Client: What is the target?

Consultant: It is an HTH bat-type domain-containing protein from Nitrososphaerota, possibly just one domain of it.

Client: I have its sequence as: MVTEKDESTLLLTFLHNMGYVDEERAVEVGELSAALDLDTERVEEILRRLESDGYVARTRQRGGMVSFYLTGKGVIRVCSIYT

My starting antibody Fv is: VH: EVQLQQSGPELVKPGASVKMSCKASGYTFTDYNMHWVKQKPGQGLEWIGYINPSSGDTKYNEKFKGKATLTSDKSSSTAYMELSSLTSEDSAVYYCARRIIPGYWGQGTLVTVSA VL: DIVMTQSPATLSVTPGDRVSLSCRASQSINKMLHWYRQKSHESPRLLIKYANMLDSGIPSRFSGSGSGSDFTLSINSVEPEDVGVYYCQNRGSIPYTFGSGTKLEIK

Modelled complex:
Amino acid sequence: MVTEKDESTLLLTFLHNMGYVDEERAVEVGELSAALDLDTERVEEILRRLESDGYVARTRQRGGMVSFYLTGKGVIRVCSIYT
Amino acid sequence: EVQLQQSGPELVKPGASVKMSCKASGYTFTDYNMHWVKQKPGQGLEWIGYINPSSGDTKYNEKFKGKATLTSDKSSSTAYMELSSLTSEDSAVYYCARRIIPGYWGQGTLVTVSA
Amino acid sequence: DIVMTQSPATLSVTPGDRVSLSCRASQSINKMLHWYRQKSHESPRLLIKYANMLDSGIPSRFSGSGSGSDFTLSINSVEPEDVGVYYCQNRGSIPYTFGSGTKLEIK
């Protein structure tokens, strides 16, 4: 039984645990897709919702690739899941 | 409930090929990569590769390139692995696995290569 | 290829014991490591993902720790149902190699 909420929790927790927590420590969608074993389009869908809620933000790395990182609000969200 | 139902055991001769299946149910097949793992009798686990059922993209352990071919069929929610040019080293149980929230493994397909 | 070295090869324990299983990667994989248990005549079962996250339905007596190249799976009070072979798997780079396993037995 897998729901979007469970996948969102996994993605947020992954960003936190791997230290993707600011513009200088962000991860590309393709790398995130491979790491989580999720289709790239599914990951993008989850990221759009998390970004809309303020939990993740995007940044453009050198080379122009879009990457994502956990915001301060996202860190608080992850901590509340584990308490 | 998520299930991965694998095809039955195969007894095959050296030099032949075998194609086994892994039918998924209880989730959106195209959202998740499907991995394949080999386990020789009494031995550990060996990663073969994965397929993205949405795109058809594959990644292989270099050791298995030319030995294993991964495909899938979206309409039947079934992943396939074909093993070619079989030798006794290919005798093993082969698992399909989906591994994110929660992890699910098929029951395994036993392949026995015997002259 | 990243070589995953597990120790000990076999661990014999009494129910209630706290145990730790070691997994070492030949190069850094950050926290990209999974742990599995395979009971006799069964498929492997994912226990811990990304070094320290319990998979759904796994009892809280299981925990994982480590980052980089040294990782530990701990069971804080072993139960008879925990017997089996425990494997770690590199998820940091392809091929996603497994360790050789640690067999957990009850005395």

Where is the site?

Consultant: It spans a helical stretch including target L10, F14 and M18, and a helix and loop around target A35, D37 and D39. Numbering is sequential along each chain, with no antibody scheme applied. All structures and outcomes here are computed, and none is confirmed by experiment.

Client: Is light-chain R91V predicted to bind more strongly or more weakly than the starting design?

Consultant: Far more strongly, so it becomes the best design so far. This CDR-L3 arginine forms a salt bridge with target D37, while valine has no steady contact. The contacts alone don't explain the gain. Heavy-chain R99 already pairs with that aspartate, so a second arginine may crowd it.

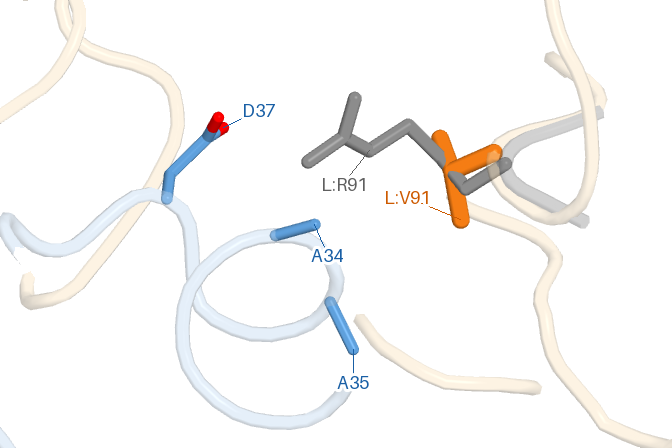
Light-chain R91V near target A34, A35 and D37, with the old side chain gray, the new one orange and target residues blue. Dashes in these pictures mark polar contacts in a single prediction; the text goes by what most predictions agree on, which may be fewer bonds.

Client: How does predicted affinity change with light-chain M53A?

Consultant: It falls sharply, so methionine stays. In CDR-L2 it rests against target T13, whereas alanine loses that contact and only grazes target Y82. Nearby, light-chain K31 trades a hydrogen bond to target N17's backbone for packing. The position probably needs enough bulk to reach the helix.

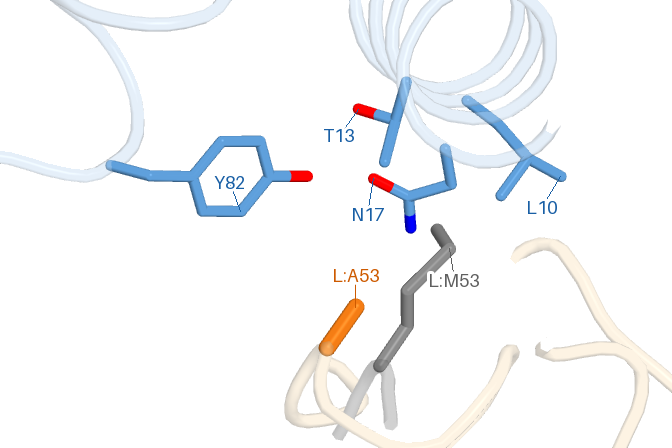
Light-chain M53A with target L10, T13, N17 and Y82.

Client: What does heavy-chain G26Q do to binding?

Consultant: Predicted binding is essentially unchanged, and the mutation is not kept. Neither residue at this CDR-H1 position makes steady contact with the target.

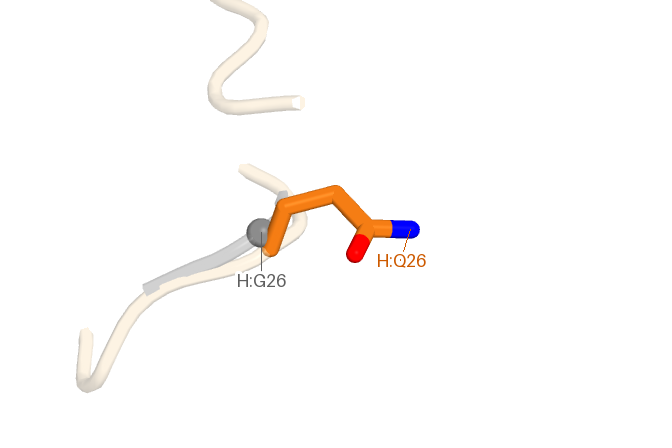
Heavy-chain G26Q, with no target residue close enough to draw.

Client: Would you class heavy-chain H35R with heavy-chain N52H as enhancing, neutral or detrimental?

Consultant: Strongly detrimental in the prediction, so both are dropped. Heavy-chain H35 in CDR-H1 packs against and hydrogen-bonds to target D37, and heavy-chain N52 in CDR-H2 hydrogen-bonds to target D39. The mutant cannot be placed with confidence, so its contacts are unknown and neither mutation can be singled out.

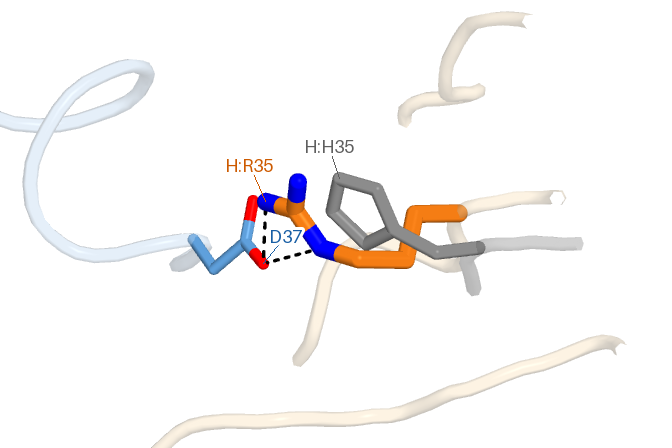
Heavy-chain H35R with target D37.

Client: Is heavy-chain R99K an improvement on the best design so far?

Consultant: No, it is predicted to be on par, and arginine stays. The CDR-H3 salt bridge to target D37 dwindles to a glancing contact, while heavy-chain I100 shifts its packing from target L10 to D37. That repacking may compensate, or the bridge may contribute little.

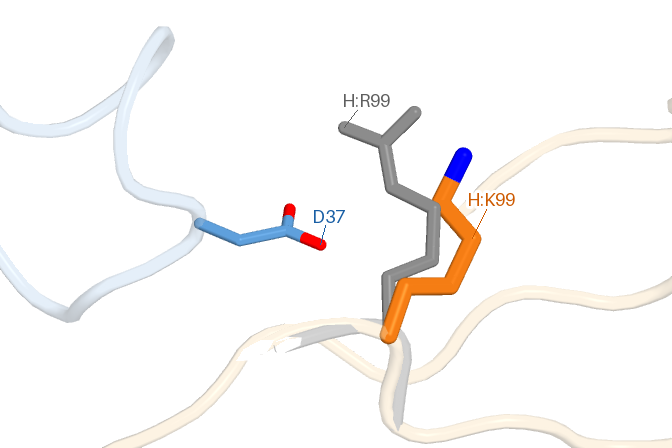
Heavy-chain R99K with target D37.

Client: Does heavy-chain P102I make a stronger or weaker binder?

Consultant: A much weaker one by prediction, so proline stays. It has no steady target contact, and the mutant's placement is too uncertain to interpret. Proline restricts the backbone, so it may hold CDR-H3 in shape for its neighbors, heavy-chain I100 and I101.

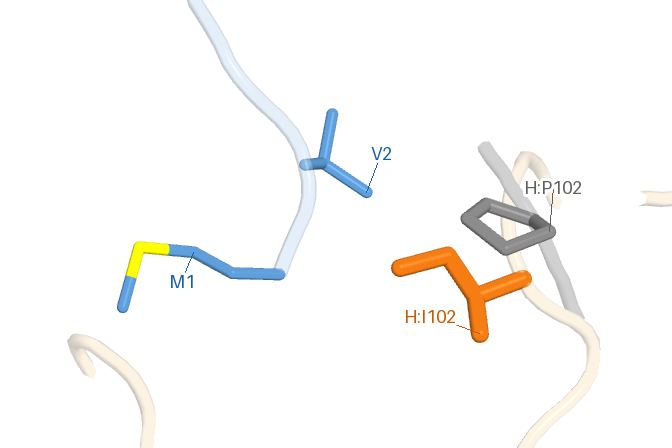
Heavy-chain P102I with target M1 and V2.

Client: What happens to predicted affinity with heavy-chain D31Y?

Consultant: It rises, making this the best design so far. The CDR-H1 aspartate forms a salt bridge with target R42 but lies near the like charge of target E7. Tyrosine gives up the bridge, keeping the packing on R42 and the backbone hydrogen bond with target D39, and heavy-chain Y32 gains packing on E7. Relieving the repulsion plausibly outweighs the lost bridge.

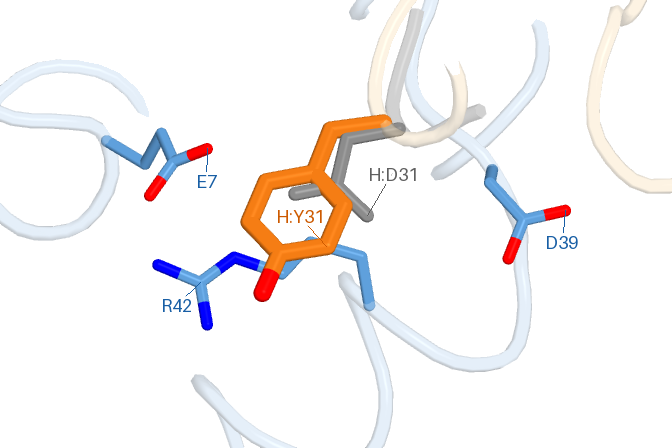
Heavy-chain D31Y with target E7, D39 and R42.

Client: What consequence does heavy-chain H35R have on its own?

Consultant: Predicted binding becomes much weaker, so histidine stays. Arginine replaces the hydrogen bond and packing on target D37 with a salt bridge. Heavy-chain Y32 loses its packing on target E7, and new light-chain hydrogen bonds to target N17 don't rescue the design. The longer side chain probably fits poorly here despite its complementary charge.

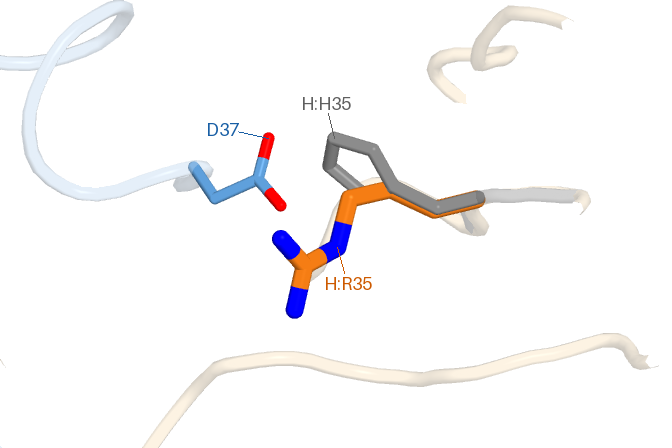
Heavy-chain H35R with target D37.

Client: How would you classify light-chain K49N with light-chain N52H?

Consultant: Neutral, as modelled, and neither is kept. At framework position 49, packing against target L10 fades to a light touch. In CDR-L2, histidine packs against target N17 where asparagine hydrogen-bonds to it. Heavy-chain Y32 and I100 also lose some packing. Either these contacts matter little or the effects cancel.

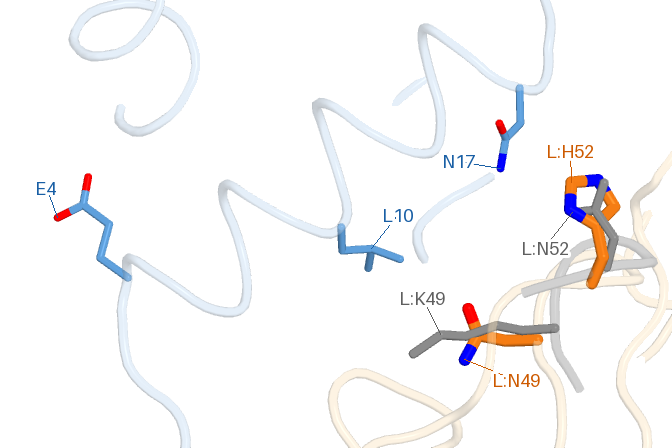
Light-chain N52H and K49N with target E4, L10 and N17.

Client: Does heavy-chain N33F with light-chain N52I improve on the best design so far?

Consultant: Yes, it is a predicted improvement, and both carry forward. In CDR-H1, phenylalanine gives up a side-chain hydrogen bond to target D37, keeps the backbone one, and spreads its packing across target S33, D37 and L38. Isoleucine likewise trades a hydrogen bond to target N17 for packing. Heavy-chain S54 gains a hydrogen bond to target D39, while light-chain K49 leaves target L10. Broader surface coverage may help, but the credit can't be divided.

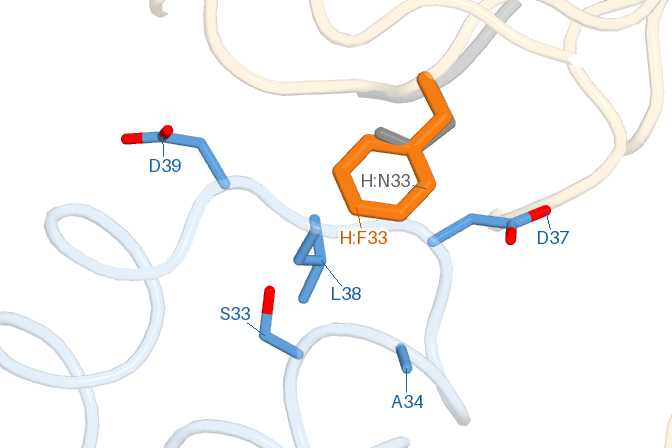
Heavy-chain N33F with target S33, A34, D37, L38 and D39.

Client: Is the heavy-chain T30K design stronger or weaker?

Consultant: Neither, it is predicted to be about level, so threonine stays. Both residues only brush target D39 from CDR-H1, and the added charge forms no salt bridge. Heavy-chain S54 loses its hydrogen bond to D39 at no evident cost.

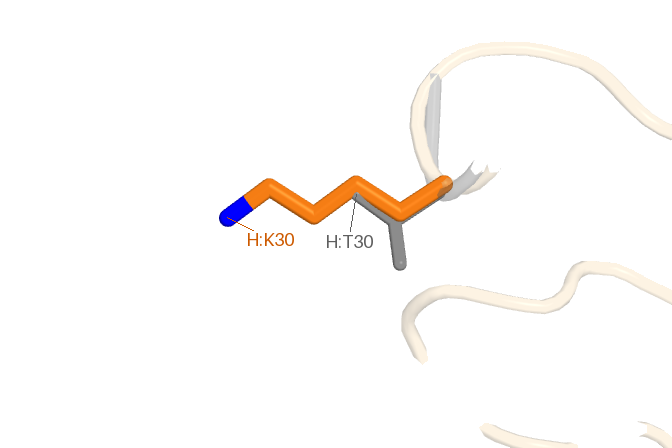
Heavy-chain T30K, with no target residue near enough to show.

Client: How does predicted affinity respond to heavy-chain F33A with heavy-chain N52R?

Consultant: It falls, and both are discarded. Alanine keeps the backbone hydrogen bond with target D37 but none of the ring's packing. Arginine bonds to target L38's backbone instead of target D39, and heavy-chain S54 stops packing on D39. Losing the ring is a plausible cause, though arginine may contribute.

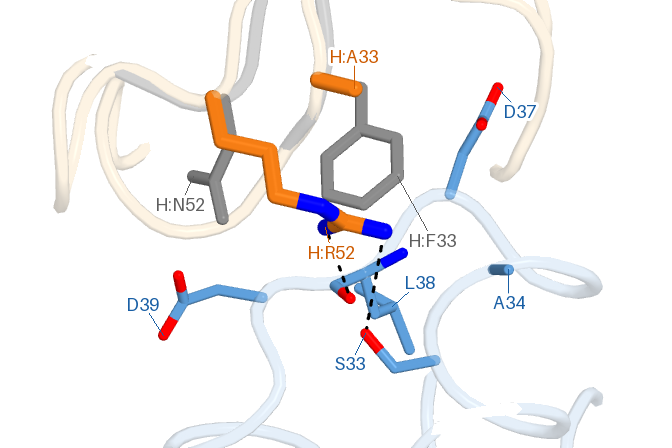
Heavy-chain F33A and N52R with target S33, A34, D37, L38 and D39.

Client: What does light-chain M32L mean for binding?

Consultant: No real change is predicted, so methionine stays. From CDR-L1, leucine still packs against target F14 and M18, though no longer A35. Either nonpolar side chain seems adequate for this hydrophobic patch.

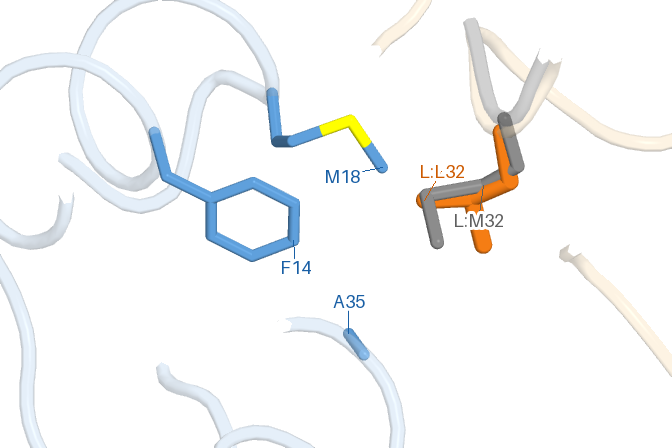
Light-chain M32L with target F14, M18 and A35.

Client: Is light-chain Y96F enhancing, neutral or detrimental?

Consultant: Neutral in the prediction, and it is not kept. The CDR-L3 tyrosine only skims target A34, and phenylalanine makes no steady contact, so the hydroxyl appears dispensable.

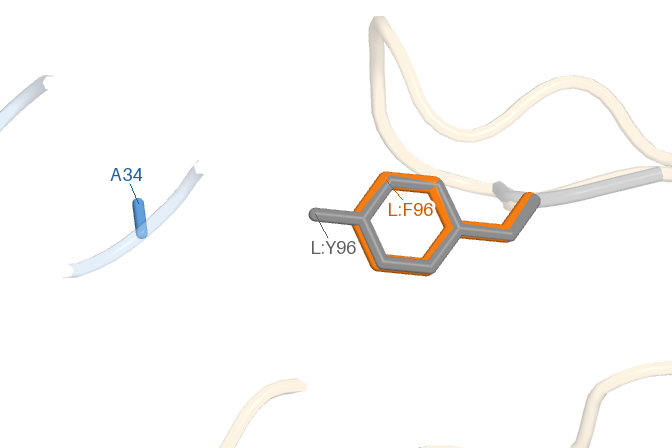
Light-chain Y96F with target A34.

Client: Is heavy-chain F33Q with light-chain D55E an improvement?

Consultant: No, it is a predicted step backward, and both are dropped. Glutamine keeps the backbone bond and packing with target D37 but loses target S33 and L38, and heavy-chain S54 again loses packing on target D39. Light-chain position 55 in CDR-L2 has no steady contact either way. That points toward the missing ring, without isolating it.

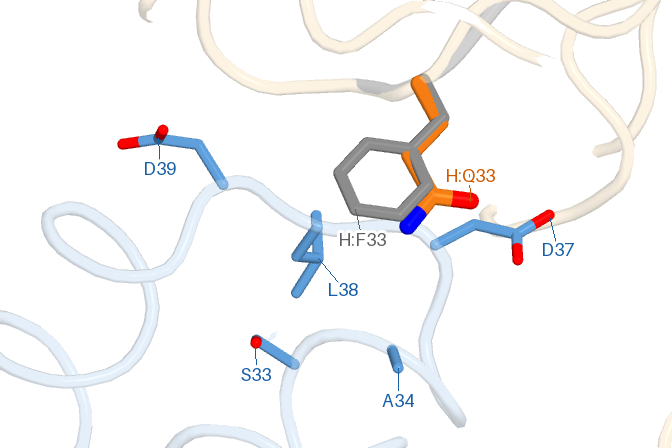
Heavy-chain F33Q with target S33, A34, D37, L38 and D39.

Client: Does heavy-chain G26R with heavy-chain R98T bind more strongly or more weakly?

Consultant: Neither, the prediction is about the same, so they are not kept. Position 26 only grazes target M1 before and after, and threonine in CDR-H3 loses the arginine's faint contact with target V2. Both positions look peripheral.

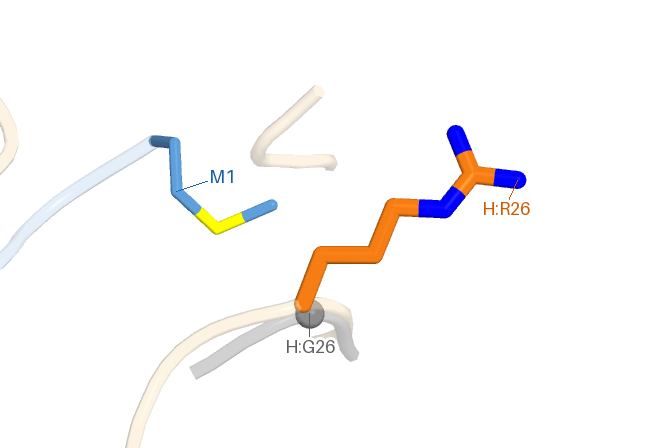
Heavy-chain G26R with target M1.

Client: What is the change in predicted affinity with heavy-chain I101N and light-chain M53I?

Consultant: It holds steady, and neither is adopted. Heavy-chain I101 packs against target V2, D6, E7 and L10, of which asparagine retains only L10. The light-chain isoleucine keeps target T13 and adds target N17, which also gains hydrogen bonds from light-chain K31 and Y50. Those gains may offset the CDR-H3 loss.

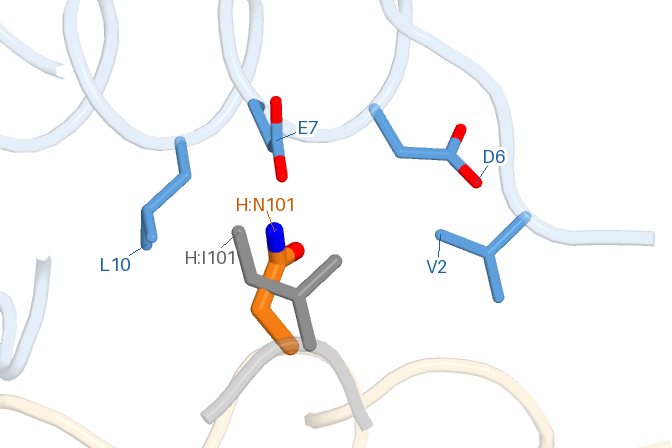
Heavy-chain I101N with target V2, D6, E7 and L10.

Client: Which design is best overall?

Consultant: The one combining light-chain R91V and N52I with heavy-chain D31Y and N33F. It is predicted to bind far better than the start, with a confidently modelled interface.

Its sequence is: VH: EVQLQQSGPELVKPGASVKMSCKASGYTFTYYFMHWVKQKPGQGLEWIGYINPSSGDTKYNEKFKGKATLTSDKSSSTAYMELSSLTSEDSAVYYCARRIIPGYWGQGTLVTVSA VL: DIVMTQSPATLSVTPGDRVSLSCRASQSINKMLHWYRQKSHESPRLLIKYAIMLDSGIPSRFSGSGSGSDFTLSINSVEPEDVGVYYCQNVGSIPYTFGSGTKLEIK

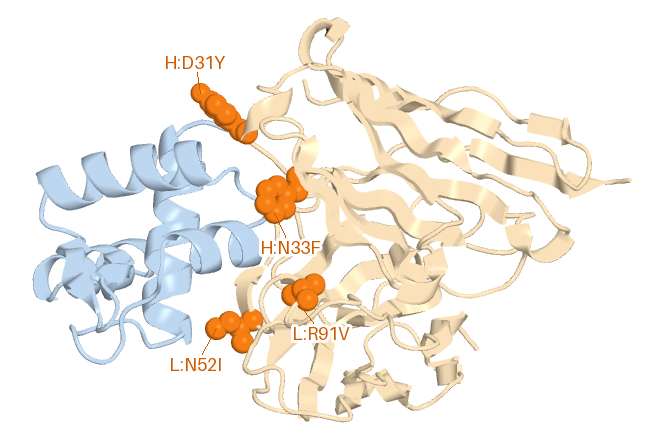
The final complex, with the target pale blue, the binder pale orange and side chains that differ from the start as orange spheres.

Client: So what does this target want from a binder?

Consultant: Around target D37, the predictions favor histidine at heavy-chain 35, arginine or lysine at heavy-chain 99, and a small, uncharged valine at light-chain 91. They favor tyrosine at heavy-chain 31 against target R42, and probably an aromatic ring at heavy-chain 33, although that is only tested alongside other mutations. Heavy-chain N52 and S54 supply hydrogen bonds to target D39.

Along the helical face, they favor methionine or leucine at light-chain 32 against target F14 and M18, and a sizeable nonpolar residue at light-chain 53 against target T13. Light-chain Y50 and I52 and heavy-chain Y32, I100 and I101 complete the modelled packing.

They argue against arginine at heavy-chain 35 or light-chain 91, an acid at heavy-chain 31 beside target E7, alanine at light-chain 53, and replacing heavy-chain P102 with isoleucine. On this acidic site, fit appears to count for more than extra salt bridges.